The target is a glutaredoxin domain-containing protein from Alphaproteobacteria, with this sequence: MPKAILYRMDLPNYTCGYGTAARDLLRQQNYDIEEHILRTRRETDAFKDKHHITTTPLIFIDGAKIGGFTDLKKHLKAKKPNTKRFWKR
The starting binder is an antibody Fv, each chain numbered sequentially from its first residue: VH: EVQLAESGGGLVQPGGSLRLSCAASGFTLSDYATHWVRQVTGNGLEWVSTINYGGNTYYSDSVKGRFTVSRENAKNALFLQINGLRAGDTAVYYCARDLERNTDAIELWGRGTLVTVSS VL: DIQMTQSPSSLSASLGDRVTITCRASQTEDNLLNWYQQKPGKAPKLLIYGDILLLIGVPSRFSGSGSGTDFTLTISSLQPEDFATYYCQQSDWFGQLTFGQGTRLEIK

Predicted structure:
């Protein structure tokens, strides 16, 4: 299974919806997900500062930084599905 | 079985009040944000209120100051106190559960309870 | 509050047709865009959340697309059970949820 690392924010009074969407999209695509949930404002702010990002989620696939949910959608489109023919060779 | 069941609707005079109840079964209600959504017969959906996972409450502008949402965890139940009722409040009221904590995607819906404000 | 405008307001289509319904938000939001199906006398049913994600049990002929302010629900081959009203929905940063006005899909 391909590996993904997902950082997403899930506070008591706010959940990053696209962080949840990214988790679920990766699951649907059969990724093995290492999930890191940011559960406090302090933790989230420190994470954003460390990685120089303004939004969550943050996603890595096979060690490479992908970015956020929009970037994940683009990444998965580029990995076009119809590979069965190639594997049967 | 996982479900929501609304009750407390009925016929009420303008200016009157009702207390809508929503019983959850098959899951713990306090693990999710919960919503009230209403629908006038033959019309679209209108969001009314949310109580989120952390307990913050939100209201549409059309009901602010008149409606109060609450959750009683011991009863596994959601409530909507609806006061100062007007003709425009006549609708089916749905109790609904978020997909997860606070996504604002509404996965589980009750069957609705009808509130009719007589003229 | 955001405004959600669906197009068309109603649509007649034949079985097997490809159907496209659009939703435009008045501004870009960082929150999920969701699609619901509602049949007469029934509660709404969540079909798609987060722009493109199908709920479990939703047929694969349904798909979502779009980003920013412009979103599309597509039914690739219309079935008898797909005649319903469809709503898009999104929330804003202040916790307000808004539904589109709905699109009624009818049999031709």
């Amino acid at each position: 299974m391909p590996k993904a690392i997902l950082y997403r924010m899930d506070l008591p009074n706010y959940t990053c919806g696209y962080g949840t969407a990214a988790r679920d999209l990766l699951r649907q695509q059969n990724y093995d997900i290492e999930e890191h949930i940011l559960r406090t404002r302090r933790e989230t702010d420190a994470f954003k500062d460390k990685h120089h990002i303004t939004t969550t989620p943050l996603i890595f696939i096979d060690g490479a930084k992908i970015g956020g949910f929009t970037d994940l959608k683009k990444h998965l489109k580029a990995k076009k599905p119809n590979t069965k023919r190639f594997w049967k060779r | 079985e996982v479900q929501l069941a609304e009750s407390g609707g009925g016929l009420v005079q303008p200016g009157g009040s009702l207390r809508l109840s929503c019983a959850a079964s098959g899951f713990t209600l306090s693990d999710y944000a919960t919503h009230w959504v209403r629908q006038v017969t033959g019309n679209g959906l209108e969001w009314v209120s949310t109580i989120n996972y952390g307990g913050n409450t939100y209201y549409s502008d059309s009901v602010k100051g008149r409606f109060t949402v609450s959750r009683e965890n011991a009863k596994n139940a959601l409530f909507l106190q609806i006061n100062g009722l007007r003709a425009g409040d006549t609708a089916v009221y749905y109790c609904a559960r978020d997909l997860e904590r606070n996504t604002d995607a509404i996965e589980l819906w009750g069957r609705g309870t009808l509130v009719t404000v007589s003229s | 509050d955001i405004q959600m405008t669906q197009s068309p307001s109603s649509l007649s289509a034949s079985l097997g047709d490809r159907v496209t319904i659009t939703c435009r938000a008045s501004q870009t939001e960082d929150n999920l865009l969701n699609w619901y199906q509602q049949k007469p006398g029934k509660a709404p049913k969540l079909l798609i959340y987060g722009d493109i994600l199908l709920l479990i049990g939703v047929p694969s002929r349904f798909s979502g697309s779009g980003s920013g302010t412009d979103f599309t629900l597509t039914i690739s081959s219309l079935q008898p059970e797909d005649f319903a009203t469809y709503y898009c929905q999104q929330s804003d940063w202040f916790g307000q949820l808004t539904f589109g006005q709905g699109t009624r899909l009818e049999i031709k």
Every structure and every binding outcome described here is computed; none has been measured.

## Round 1: light-chain D30G and L53I

This round pairs two light-chain mutations, D30G in CDR-L1 and L53I in CDR-L2. For the D30G/L53I variant, predicted affinity for the target relative to the current lead falls sharply, so the starting design stays in place. In the lead, light-chain D30 only grazes the target's Y18, while L53 rests against the target's A21, D24 and L25. The variant yields no reliable model of the complex, so its contacts can't be read. Isoleucine is as greasy as leucine but shaped differently, which may matter at L53; the pairing leaves the blame unassigned.

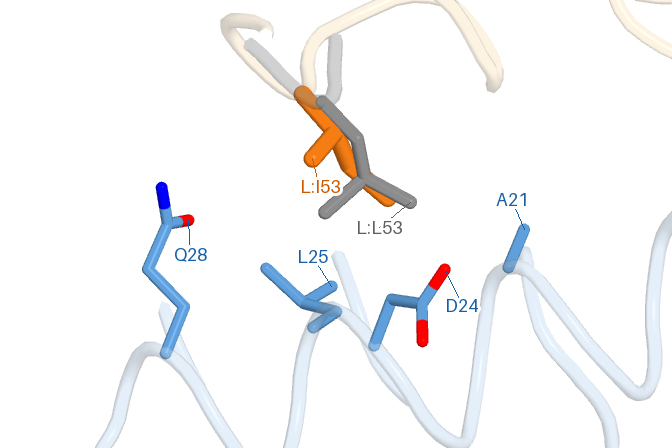
Light-chain L53I, with the old side chain in gray, the new one in orange and target residues A21, D24, L25 and Q28 in blue. Here and below, any dashes link polar atoms that lie close in one sampled model; the text goes by what most predictions agree on, which may be fewer bonds.

## Round 2: heavy-chain N102T

Here the mutation is N102T, in CDR-H3 of the heavy chain. As a result of N102T, predicted affinity toward the target is largely lost, and the mutation is dropped. In the lead, the N102 side chain hydrogen-bonds to the backbone of the target's L11 and P12 and to T15, which it also packs against. No dependable pose emerges for the threonine version. Threonine is polar too, but shorter and without the amide, so it probably can't replace all of those bonds.

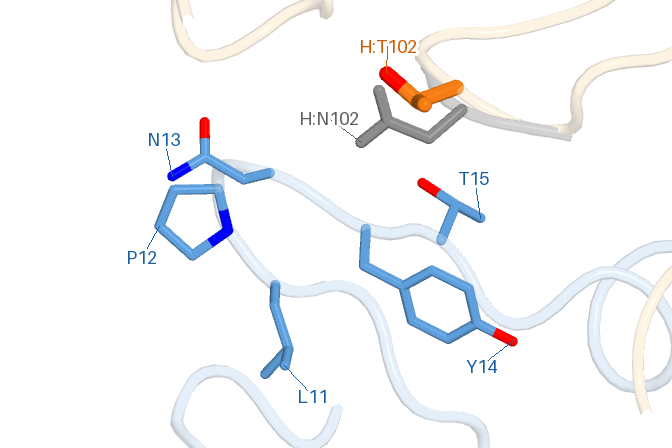
Heavy-chain N102T beside target residues L11, P12, N13, Y14 and T15.

## Round 3: light-chain G50Y

The next mutation is G50Y, in CDR-L2 of the light chain. There is reason to expect that G50Y makes binding to the target weaker, and the current lead is unchanged. Glycine 50 has only slight contact with the target's A21 and F69. With tyrosine there, the modelled complex is too uncertain to show what replaces it. The likeliest reason is size: a large ring is added where the lead has no side chain at all.

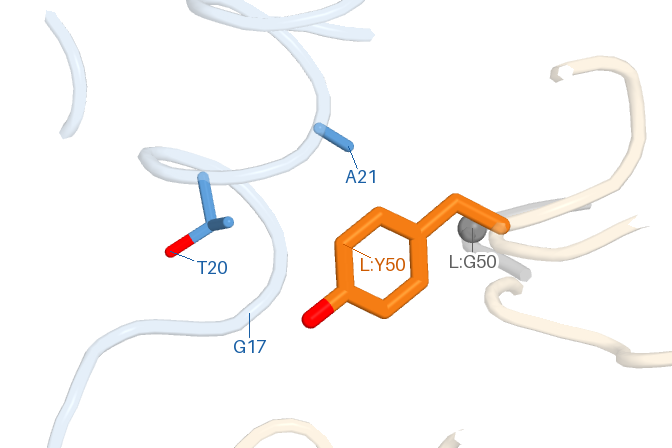
Light-chain G50Y near target residues G17, T20 and A21.

## Round 4: heavy-chain N52T

This round tests N52T, in CDR-H2 of the heavy chain. For the N52T variant, predicted affinity for the target relative to the current lead rises, and T52 is carried forward. Asparagine 52 hydrogen-bonds to both the backbone and the side chain of the target's N13 and packs on it; threonine keeps only the side-chain bond. Elsewhere, heavy-chain G55 gains a backbone hydrogen bond to N13, heavy-chain N102 now packs on N13, and light-chain N31 bonds to the target's Y14. Those additions may outweigh the local loss.

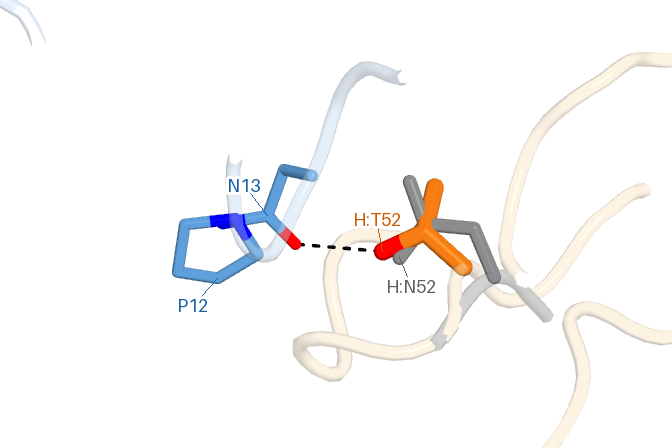
Heavy-chain N52T facing target residues P12 and N13.

## Round 5: light-chain D51I

The mutation is D51I, in CDR-L2 of the light chain. As a result of D51I, predicted affinity toward the target is lost by a wide margin, and D51 stays. That aspartate hydrogen-bonds to the target's Y18, packs on it, and forms a salt bridge with the target's K73. The isoleucine variant has no trustworthy pose, but isoleucine has neither charge nor hydrogen-bonding groups in its side chain, so it can't supply either polar interaction.

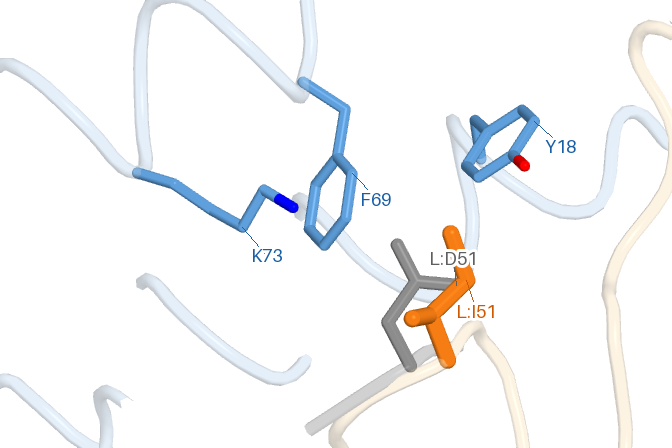
Light-chain D51I with target residues Y18, F69 and K73.

## Round 6: light-chain L32P

Now light-chain L32, in CDR-L1, becomes proline. There is reason to expect that L32P makes binding to the target much stronger, and P32 joins the current lead. Both side chains pack on the target's G17 and Y18, so the local contacts don't explain the gain. The differences lie in the heavy chain: T52 now packs on N13, N102 pairs backbone to backbone with T15, and T103 moves from T20 to T15. The G55 bond to N13 and the N102 side-chain bond to T15 disappear. Proline's rigidity may steady the loop, though the contacts can't confirm it.

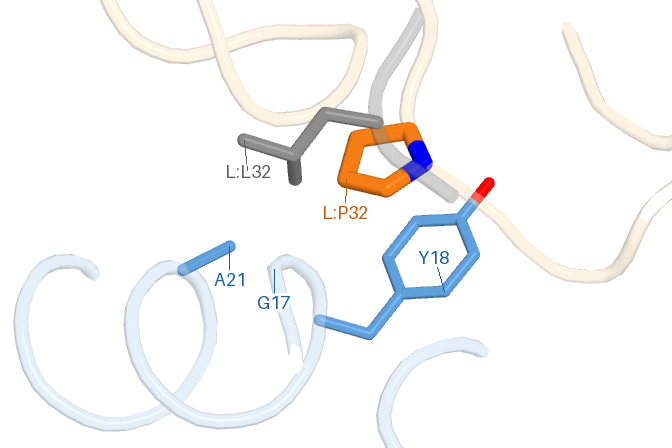
Light-chain L32P against target residues G17, Y18 and A21.

## Round 7: heavy-chain N102I

The heavy chain's N102 is changed again, this time to isoleucine. For the N102I variant, predicted affinity for the target relative to the current lead falls by a large amount, so asparagine is kept. Isoleucine still packs on the target's N13, Y14 and T15, but the side-chain bonds to the backbone of L11 and P12 are gone, as are the residue's own backbone bonds with T15. Heavy-chain E100 also loses a salt bridge with the target's R8. A nonpolar side chain can fill this space, but it can't make the hydrogen bonds.

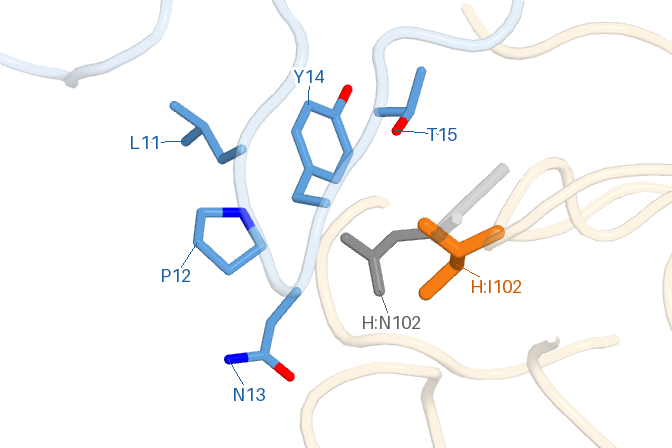
Heavy-chain N102I among target residues L11, P12, N13, Y14 and T15.

## Round 8: light-chain Y49W

This mutation is Y49W, at a framework position next to CDR-L2 in the light chain. As a result of Y49W, predicted affinity toward the target is lost heavily, and the lead keeps its tyrosine. Tyrosine 49 hydrogen-bonds to the target's D24. Tryptophan gives up that bond and packs on T20, A21 and D24 instead, while the heavy chain loses E100's salt bridge with R8 and N102's backbone pairing with T15. The bulkier ring may disturb the fit, so more surface contact is no compensation.

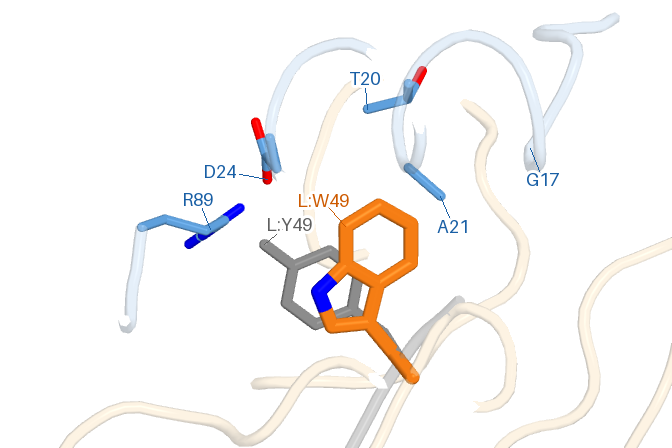
Light-chain Y49W near target residues G17, T20, A21, D24 and R89.

## Round 9: heavy-chain T52I

Heavy-chain T52, in CDR-H2, is replaced by isoleucine. There is reason to expect that T52I makes binding to the target far weaker, and T52 remains. Isoleucine still packs on the target's N13 but loses the hydrogen bond to it. Neighboring N56 loses its contacts with N13 as well, and N102 loses its bond to the backbone of L11. Isoleucine is branched like threonine but has no hydroxyl, which suggests that polarity matters here.

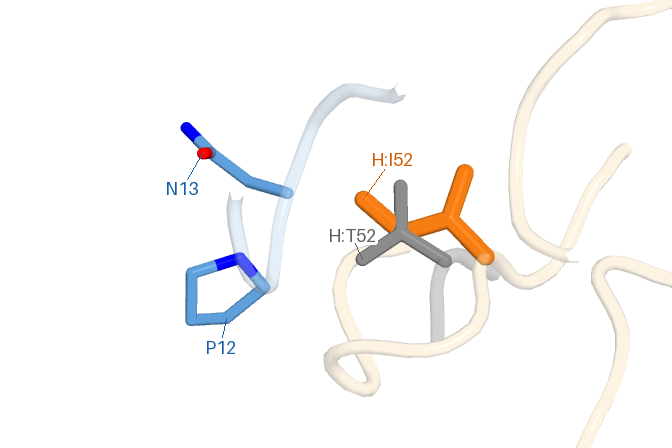
Heavy-chain T52I beside target residues P12 and N13.

## Round 10: light-chain G50D

Light-chain G50 is now changed to aspartate. For the G50D variant, predicted affinity for the target relative to the current lead falls steeply, and glycine is retained. The glycine lies lightly against the target's A21 and F69, and the aspartate version gives no pose firm enough to interpret. A negative charge beside two nonpolar residues is a plausible cost.

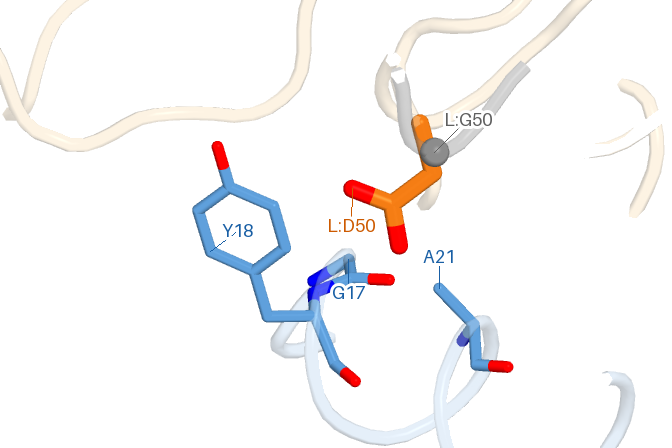
Light-chain G50D, laid onto the earlier design's pose, with target residues G17, Y18 and A21.

## Round 11: light-chain G50A and I52V

Two CDR-L2 mutations come together, G50A and I52V, both in the light chain. As a result of G50A and I52V, predicted affinity toward the target is neither gained nor lost, and the current lead stands. Alanine 50 packs on the target's Y18. Valine 52 keeps its contact with F69 but not the one with K73, as expected of a shorter side chain. Light-chain N31 also loses its bond to Y14. Small gains and losses may cancel, but the two effects can't be separated.

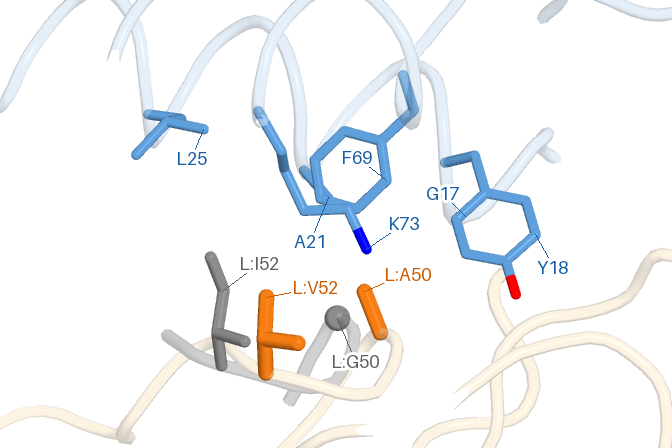
Light-chain I52V and G50A with target residues G17, Y18, A21, L25, F69 and K73.

## Round 12: heavy-chain T103S

The mutation is T103S, in CDR-H3 of the heavy chain. There is reason to expect that T103S makes binding to the target weaker, so T103 is kept. Threonine 103 packs on the target's T15; serine, one methyl smaller, hardly reaches it. Nearby, E100 loses its salt bridge with R8, R101 its packing on D10, and N102 its backbone pairing with T15. The missing methyl probably loosens this part of the loop.

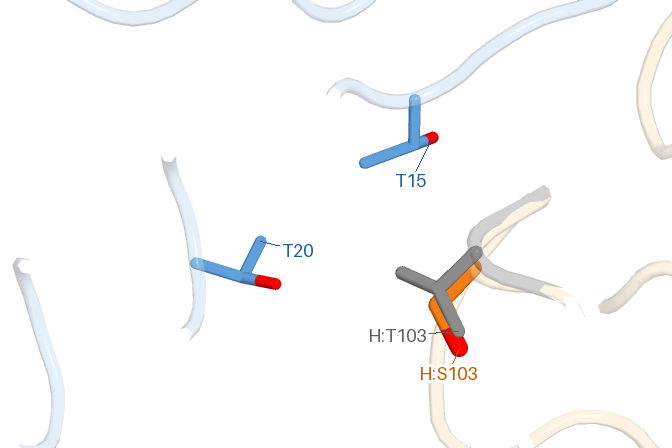
Heavy-chain T103S near target residues T15 and T20.

## Round 13: heavy-chain G54R and light-chain D30E

This round joins G54R, in CDR-H2 of the heavy chain, with D30E, in CDR-L1 of the light chain. For the G54R/D30E variant, predicted affinity for the target relative to the current lead falls, and neither mutation is adopted. Glycine 54 pairs backbone to backbone with the target's P12; arginine packs on P12 without that bond, and heavy-chain N56 loses its backbone bond to N13. Glutamate 30, longer than aspartate, gains packing on the target's T55. The lost backbone bonds may dominate, but the pairing doesn't prove it.

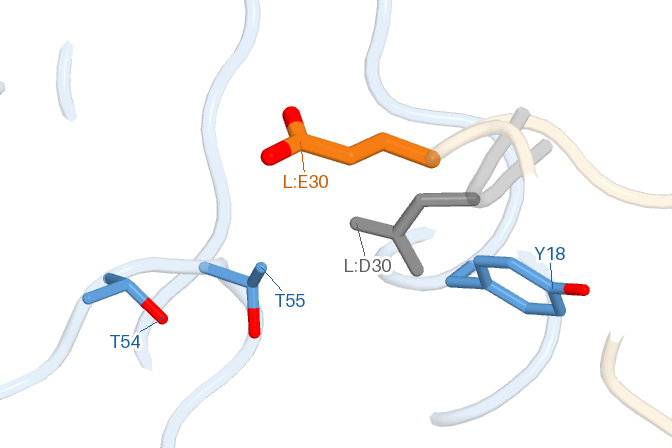
Light-chain D30E facing target residues Y18, T54 and T55.

## Round 14: heavy-chain N56W and light-chain I52L

Two mutations are combined, N56W in CDR-H2 of the heavy chain and I52L in CDR-L2 of the light chain. As a result of N56W and I52L, predicted affinity toward the target is lost to a large degree, and both are left behind. Tryptophan 56 still packs on the target's N13 but loses the backbone hydrogen bond. Leucine 52 keeps K73 and loses F69. Tryptophan's bulk may push the backbone away from N13, though the share owed to each mutation is unknown.

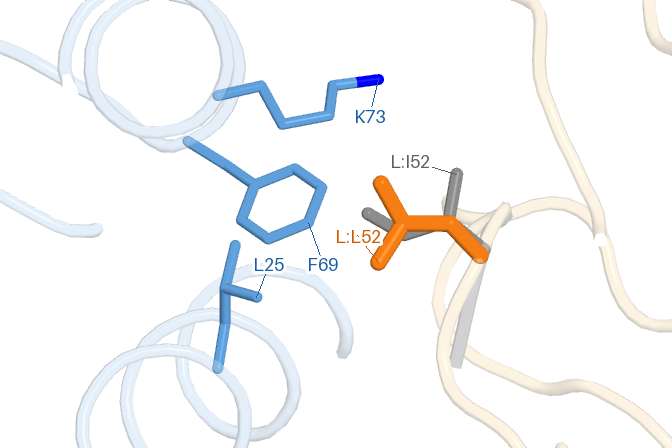
Light-chain I52L with target residues L25, F69 and K73.

## Round 15: heavy-chain Y53M and light-chain W93E

The pair here is Y53M, in CDR-H2 of the heavy chain, and W93E, in CDR-L3 of the light chain. There is reason to expect that Y53M and W93E together make binding to the target stronger, and both enter the current lead. Neither site explains it: residue 53 touches the target's P12 only lightly before and after, and residue 93 has no lasting contact either way. Elsewhere, light-chain D30 packs on T55, I52 on L25, and G66 gains a backbone bond to K73, while E100 loses its salt bridge with R8. The credit can't be divided.

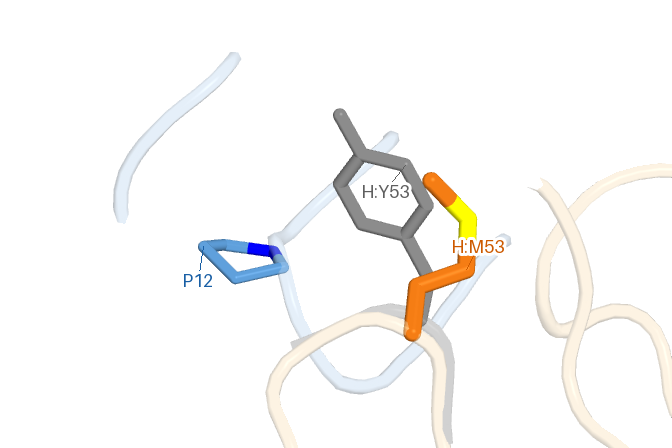
Heavy-chain Y53M beside target residue P12.

## Round 16: heavy-chain N56S

Heavy-chain N56 is changed to serine. For the N56S variant, predicted affinity for the target relative to the current lead stays level, so the lead is not replaced. Serine keeps the backbone hydrogen bond to the target's N13 and the packing on it, and adds a side-chain bond to the same residue. A small polar residue evidently fits in the model, but the extra bond brings no predicted gain.

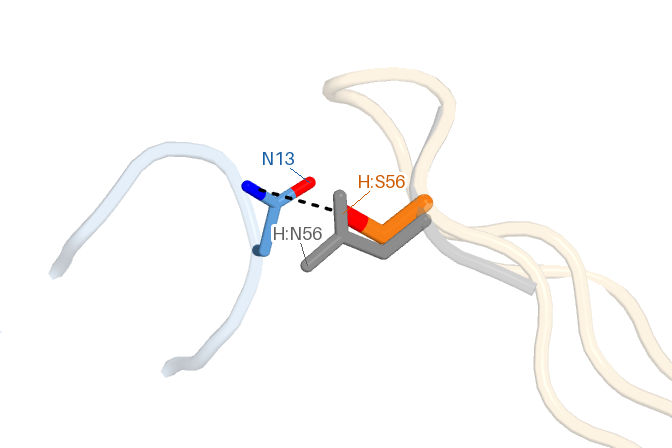
Heavy-chain N56S at target residue N13.

## The final design

The best design overall is the lead from round 15, carrying heavy-chain N52T and Y53M with light-chain L32P and W93E. It is predicted to bind far more strongly than the start.

Final sequence: VH: EVQLAESGGGLVQPGGSLRLSCAASGFTLSDYATHWVRQVTGNGLEWVSTITMGGNTYYSDSVKGRFTVSRENAKNALFLQINGLRAGDTAVYYCARDLERNTDAIELWGRGTLVTVSS VL: DIQMTQSPSSLSASLGDRVTITCRASQTEDNPLNWYQQKPGKAPKLLIYGDILLLIGVPSRFSGSGSGTDFTLTISSLQPEDFATYYCQQSDEFGQLTFGQGTRLEIK

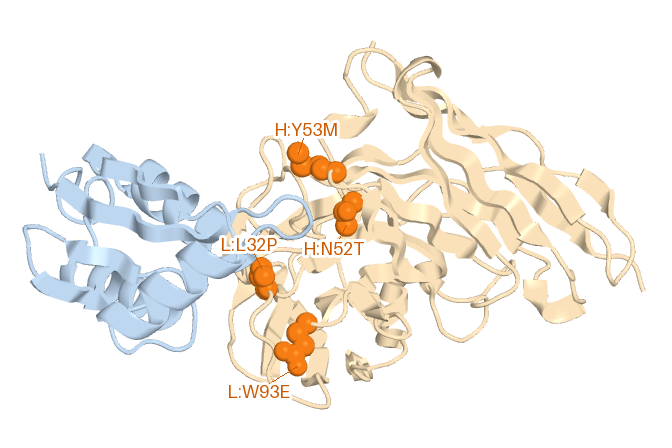
The whole final complex, with the target in pale blue, the binder in pale orange and the side chains that differ from the start as orange spheres.

## What this target wants from a binder

The predictions favor a heavy chain that meets the target's loop from L11 to T15 with hydrogen bonds. Position 102 wants asparagine: threonine and isoleucine both fare far worse. Position 52 wants a small polar side chain, with threonine ahead of asparagine and isoleucine poor. Position 56 tolerates asparagine or serine; tryptophan looks risky, though it was tried only alongside another mutation. Threonine suits 103 better than serine, and glycine at 54 looks worth keeping, with the same doubt about pairing.

On the light chain, the predictions favor aspartate at 51, facing Y18 and near K73, tyrosine at 49 for its bond to D24, and proline at 32 against G17 and Y18. Position 50 should stay small, since tyrosine and aspartate both do worse, while alanine is tolerated alongside I52V. Position 52 wants a nonpolar side chain that reaches L25, F69 and K73. Leucine at 53 is the safer choice, on paired evidence only.

Above all, avoid trading hydrogen bonds for grease or bulk at 52 and 102 of the heavy chain and at 49 and 51 of the light chain.